# Nanobody mutations at the surface of a hydrogenase maturation protease

The target is a hydrogenase maturation protease from Methanomicrobiales.

Target sequence: MKMLLGIGNTLRRDDGAGNYIAHRMKETDWTAVDCGTVPENFTSVVRRNHPALLVFVDASRMGLSPGEFRRVGKEEIEDVSIGTHSLPLSHLIDFLADAAEEILFIGIEPEIVADGEGLSESVVEGAERLIEMLKKERVFDIEQLSLTRR

Starting nanobody, numbered sequentially along the chain: QVQLVESGGGLVQAGGSLRLSCAASGNISNLYLAGWYRQTPGSQRELVATILAKNGRFAGNTNYVDSVKGRFTISGDNAKNTVYLQMSSLKPEDTAVYYCNLKFQDPDYDINPQYWGQGTQVTVSS

Every structure described here, like every gain or loss in binding, is a computational estimate rather than a measurement.

## CDR3 and CDR1

Is the N112A variant predicted to be the better binder? No, it is predicted to be far worse. In CDR3, the binder's N112 hydrogen-bonds to the target's T43 and S44 and to the backbone of E40, N41 and S44. Alanine has no side-chain amide to sustain that network, which probably explains why the variant cannot be placed reliably on the target.

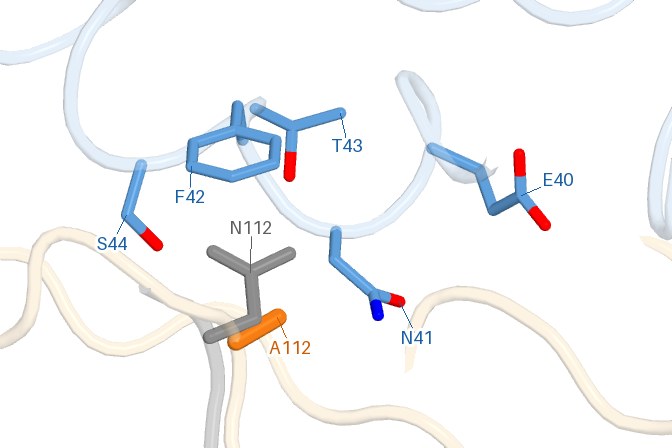
N112A beside target E40, N41, F42, T43 and S44, with the old side chain in gray, the new one in orange and target residues in blue. Throughout, dashed lines are the polar contacts of just the one model drawn; the description keeps to bonds found in a majority of the models.

Is the interaction with the target likely to be reinforced by D110V? No, it is likely undermined. D110, also in CDR3, forms a salt bridge with the target's R48. Valine rests against target V45 instead, and the binder's Y32 loses touch with target T43. A small hydrophobic contact seems a poor exchange for the charge pair.

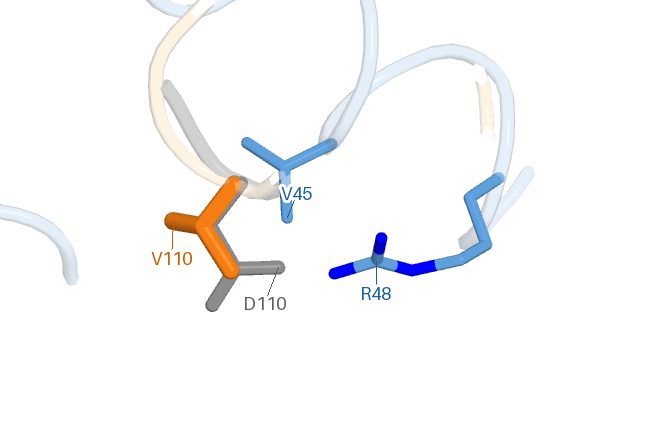
D110V with target V45 and R48.

How would L33H change the binder's engagement with the target? It is predicted to weaken engagement sharply. L33, in CDR1, lies against the target's L87, whereas the histidine variant finds no dependable binding position. A polar, flat ring is plausibly a poor substitute where two leucines meet.

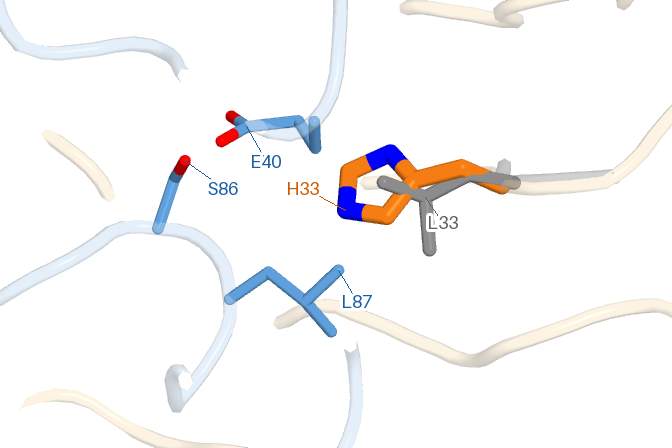
L33H with target E40, S86 and L87.

Does Q105T+I111V reduce the binder's affinity for the target? Yes, predicted affinity falls steeply. In CDR3, Q105 hydrogen-bonds to target T43 and R47 and leans on F95, while I111 touches target F42. Both replacements are shorter and may fail to reach these partners, but the modelled complex is too uncertain to tell, and neither mutation can be blamed alone.

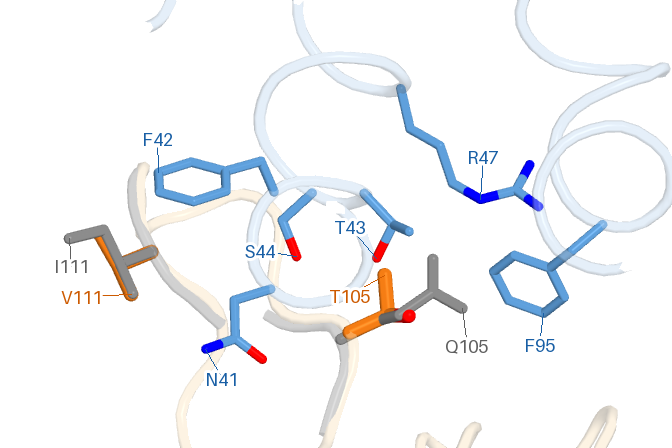
Q105T+I111V with target N41, F42, T43, S44, R47 and F95.

Is I111L, then, predicted to give a better binder? No, it is predicted to be worse, so the starting design remains the parent sequence. Leucine keeps the contact with target F42 and adds one with N41, while the binder's Y32 slips off target T43. These small shifts do not clearly explain the decline.

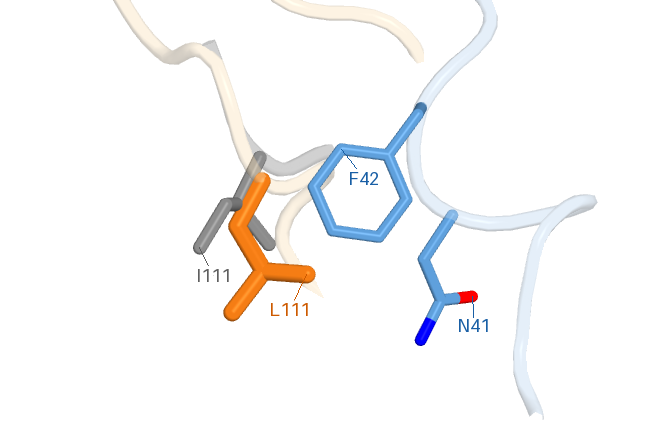
I111L with target N41 and F42.

## CDR2 and its neighbouring loops

Is A53K+I111Q likely to reinforce the interaction? Yes, it is likely reinforced, and this variant becomes the parent sequence. In CDR2, lysine only grazes the target's F95, as alanine did, and Q111 lies against target F42, as isoleucine did. The contacts offer no clear reason for the gain, and the credit belongs to the pair. Position 111 can evidently accommodate a polar side chain.

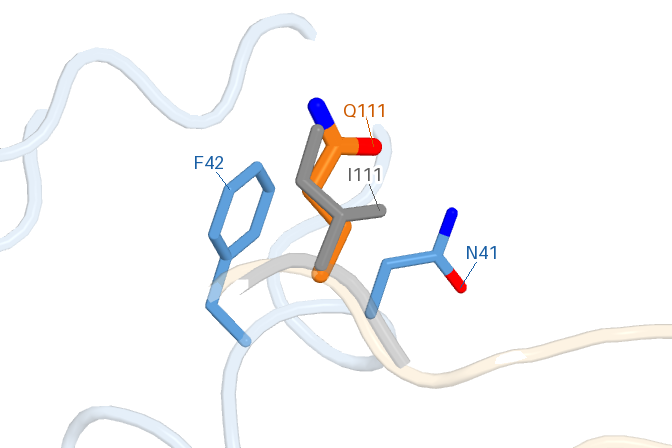
I111Q with target N41 and F42.

How would K103R+P107K change engagement? It is expected to weaken it greatly. In CDR3, K103 sits against target E40 and N41 and hydrogen-bonds to N41, while the backbone of P107 bonds to target R48. No trustworthy complex emerges for the variant. Arginine keeps the charge at 103 but has a broader tip, and replacing proline may loosen the loop while bringing a positive charge near R48. Either could be responsible.

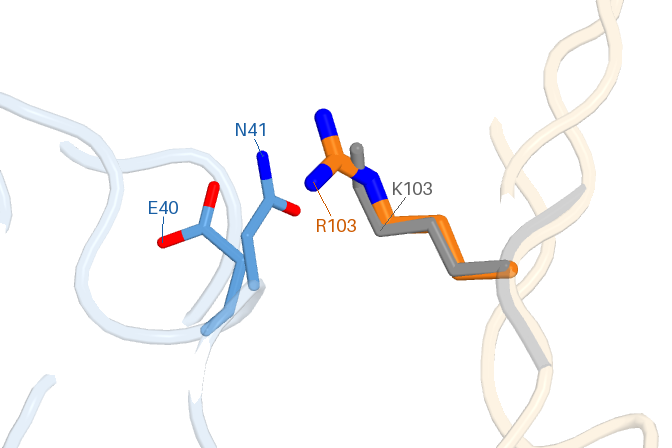
K103R with target E40 and N41, the variant overlaid on the earlier design's pose.

Does L33K+P107L reduce affinity? Yes, computed affinity drops a long way. In the parent sequence, L33 touches both E40 and L87 of the target, and P107 makes its backbone bond to R48. The variant has no well-defined binding position. Lysine might seem a match for E40, but it also brings a charge beside the hydrophobic L87, and the loss of proline's rigidity is an equally possible cause.

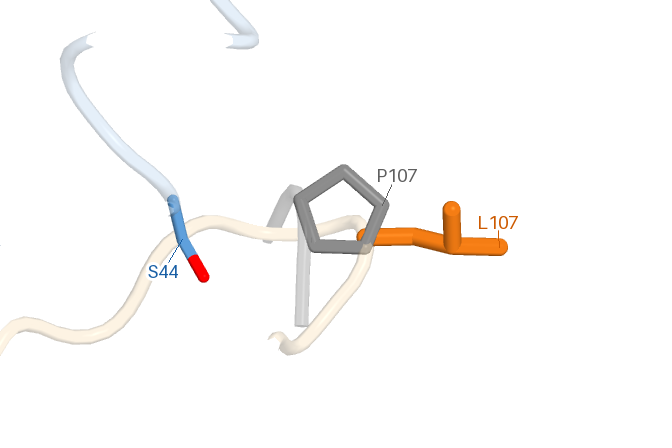
P107L with target S44, the variant overlaid on the earlier design's pose.

## CDR1 and CDR2 around target L87 and F95

Is the L33I+L52I variant predicted to be the better binder? No, it is predicted to be worse. I33 still meets target E40 and L87, and I52, in CDR2, adds target H91 to leucine's contacts with L87 and F95. Meanwhile the binder's framework residue Y37 loses its hydrogen bond to target S86. Isoleucine branches closer to the backbone than leucine does, which may disturb the fit at either position.

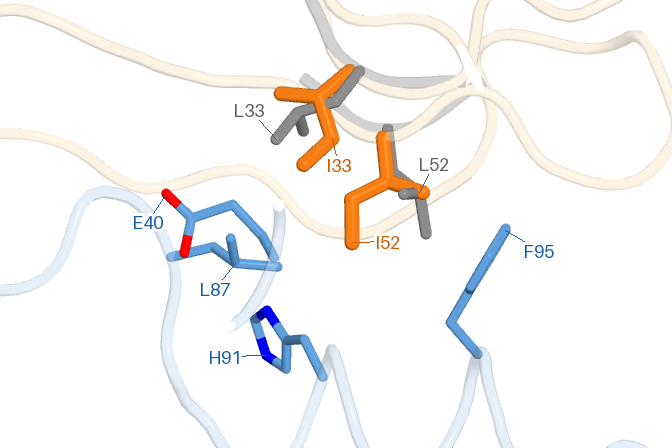
L33I+L52I with target E40, L87, H91 and F95.

Is the interaction likely to be reinforced by Y32L+L33F? No, it is likely undermined, and badly. In CDR1, Y32 hydrogen-bonds to the backbone of target E40 and touches F95; leucine contacts both residues without the bond. F33 keeps E40 but meets target S86 in place of L87. The binder's K103 gains a salt bridge with E40, and its Y37 loses the bond to S86. Losing the L87 contact is a plausible cause, though the two mutations are not separated here.

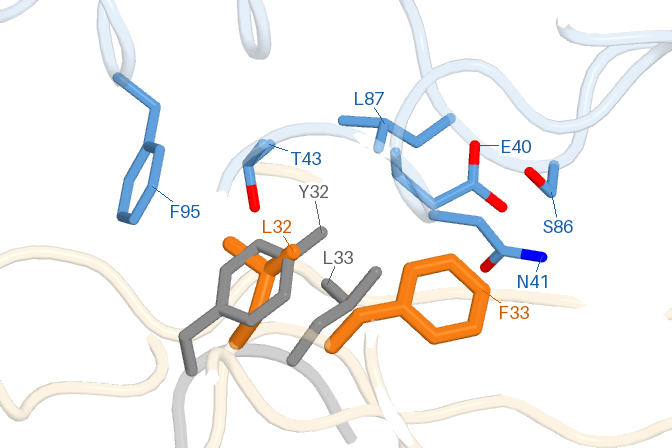
Y32L+L33F with target E40, N41, T43, S86, L87 and F95.

How would L33V change engagement? The prediction is a much weaker interaction. The shorter valine no longer reaches target E40 and only brushes L87, and the binder's Y37 again loses its bond to target S86. Together with the other replacements at 33, this suggests that the site needs leucine's length and shape as well as its hydrophobicity.

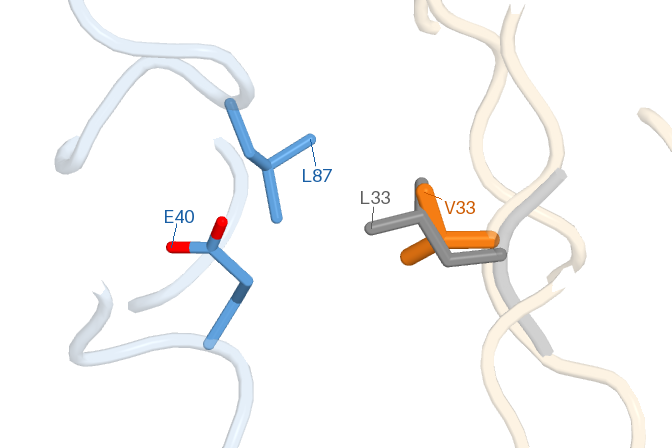
L33V with target E40 and L87.

Does Y32F reduce affinity? No, predicted affinity increases, and Y32F joins the parent sequence. Without the hydroxyl, the ring gives up its bond to the backbone of target E40 but lies against E40 and F95. The binder's K103 now forms a salt bridge with E40, while Y37 loses its bond to target S86 and N112 its bond to the backbone of target S44.

Removing the hydroxyl may let E40 pair more favorably with the lysine. That bridge also appears in Y32L+L33F, however, so it is not sufficient by itself. Nor can the loss of the Y37 bond alone account for the earlier declines.

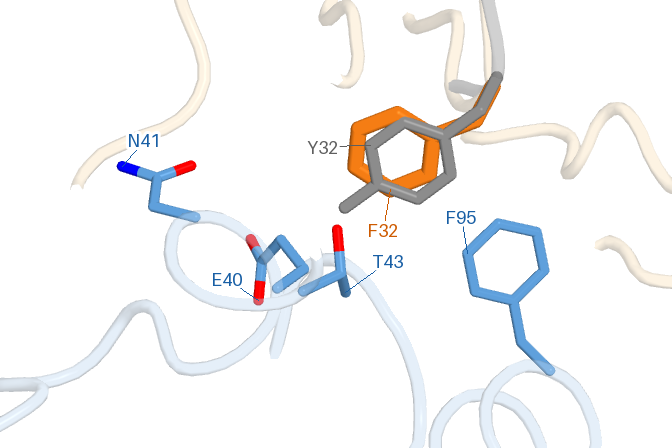
Y32F with target E40, N41, T43 and F95.

## CDR3 position 105 and the surrounding loops

Is Q105D+N112A predicted to make a better binder? No, it is predicted to be worse. D105 keeps glutamine's contacts with target T43 and F95, turns the hydrogen bond to R47 into a salt bridge and bonds to the backbone of S44. A112 stays against target N41 with its backbone bond intact, but loses the bonds to E40, T43 and S44. Elsewhere, the binder's F32, N61 and Y109 pick up target T43, H91 and S44 respectively, and L33 leaves E40.

Given how N112A fares alone, the missing amide is the likelier culprit. Aspartate may partly compensate, though the parent sequence has also changed since then.

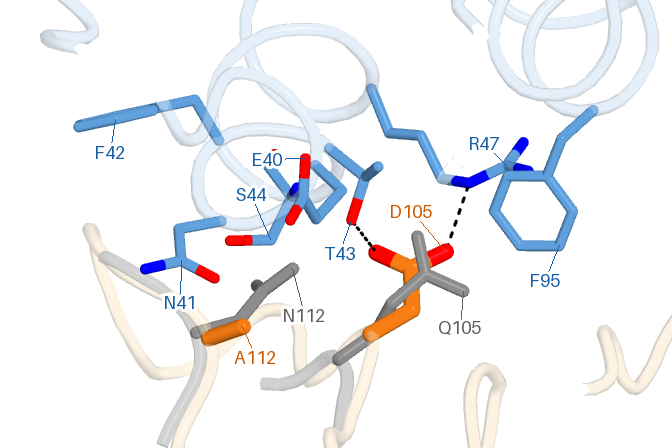
Q105D+N112A with target E40, N41, F42, T43, S44, R47 and F95.

Is L52I+Q111H likely to reinforce the interaction? No, it is likely undermined. I52 again adds target H91 to L87 and F95, and H111 touches target F42 as glutamine does. The binder's F32 also reaches target T43, and its K54 contacts target F95 and bonds to the backbone of D94. These gains leave the decline unexplained: a more extensive interface need not be a better one.

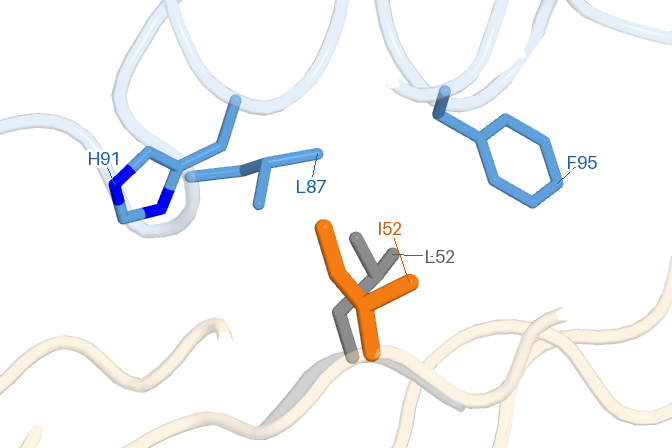
L52I with target L87, H91 and F95.

How would Q105H change engagement? It is modelled as weakening it severely. Histidine keeps the hydrogen bond to target T43 and the contact with F95, and adds a bond to S44, but it loses glutamine's bond to R47. The short, rigid ring seems unable to serve that arginine, and the new bond apparently does not make up for it.

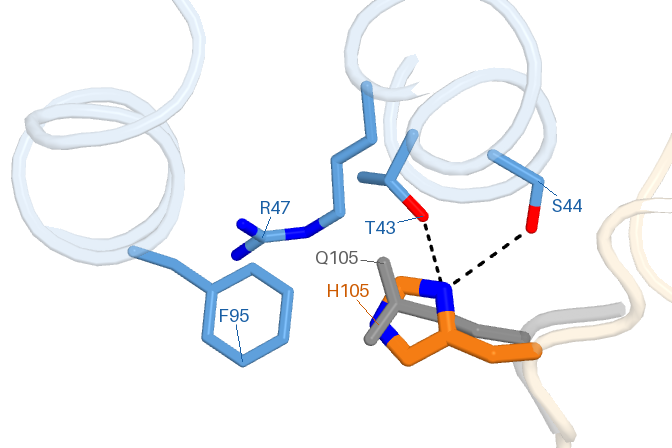
Q105H with target T43, S44, R47 and F95.

Does F32L+P107R reduce affinity? Yes, predicted affinity decreases markedly. The variant replaces both the ring that lies against target E40 and F95 and the proline whose backbone bonds to target R48, and its placement on the target becomes unreliable. A smaller side chain at 32, a looser CDR3 or repulsion between arginines could each contribute.

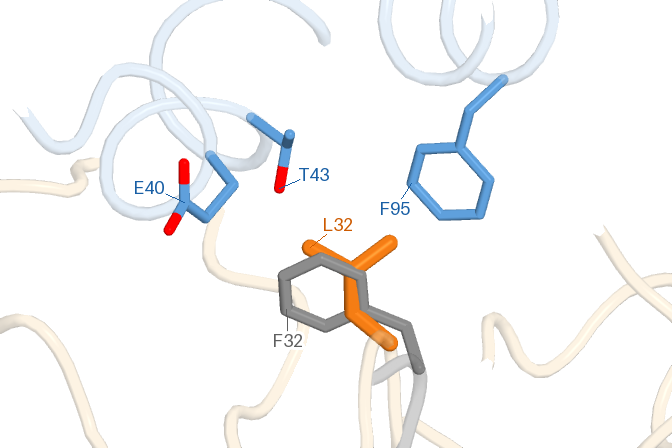
F32L with target E40, T43 and F95, the variant overlaid on the earlier design's pose.

Is the Q105E variant predicted to be the better binder? Yes, it is predicted to be better, and the mutation is kept. Glutamate preserves the hydrogen bond to target T43 and the contact with F95, and now lies along R47 and forms a salt bridge with it. Since glutamate is nearly the same shape as glutamine, the gain probably comes from adding a complementary charge without disturbing the fit.

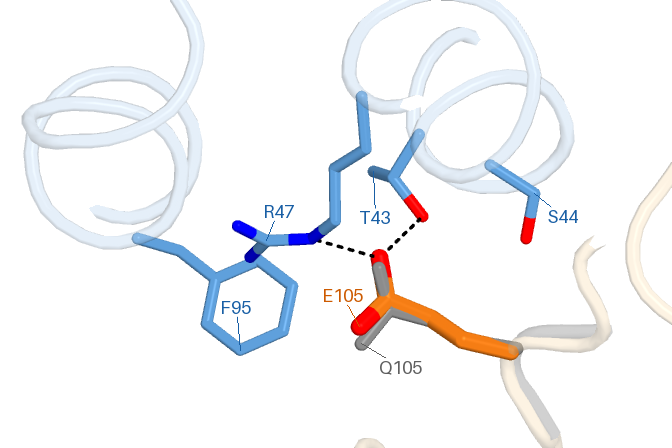
Q105E with target T43, S44, R47 and F95.

## What this target wants from a binder

The best design carries Y32F+A53K+Q105E+I111Q. It is predicted to bind far better than the starting nanobody, and its interface is modelled with confidence.

Final sequence: QVQLVESGGGLVQAGGSLRLSCAASGNISNLFLAGWYRQTPGSQRELVATILKKNGRFAGNTNYVDSVKGRFTISGDNAKNTVYLQMSSLKPEDTAVYYCNLKFEDPDYDQNPQYWGQGTQVTVSS

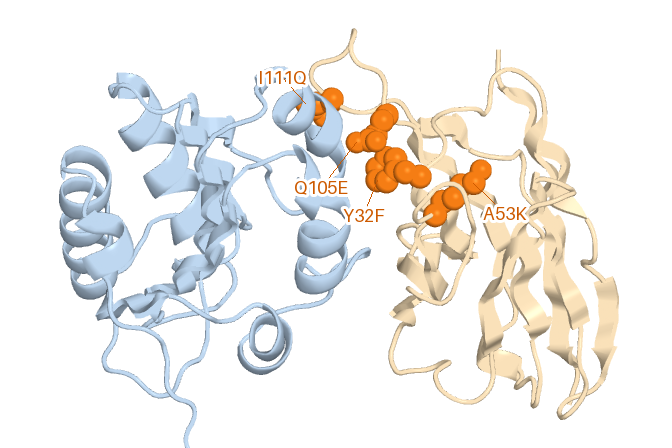
The final complex, with the target in pale blue, the binder in pale orange and the side chains that differ from the start as orange spheres.

Along the target helix running from E40 to R48, the predictions favor a polar CDR3 with matched charges: E105 facing target R47, D110 facing R48 and K103 facing E40. They also favor an asparagine at 112, whose amide bonds into the start of that helix. Glutamine suits position 111 beside target F42, although its benefit is seen only together with A53K.

Around target L87 and F95, the predictions favor hydrophobic side chains of particular shapes: phenylalanine at 32, leucine at 33 and probably leucine at 52. The binder's L47, T50 and N63 hold the target's H85–P88 loop, but were never varied.

The changes to avoid, on these predictions, are replacing L33, removing the amide at 112 or the acid at 110, and giving position 105 a side chain that cannot engage target R47. P107 is also best left alone, though its replacements were only tried alongside other mutations. Extra contacts are no guide in themselves, since several variants gain them and are still predicted to bind less well.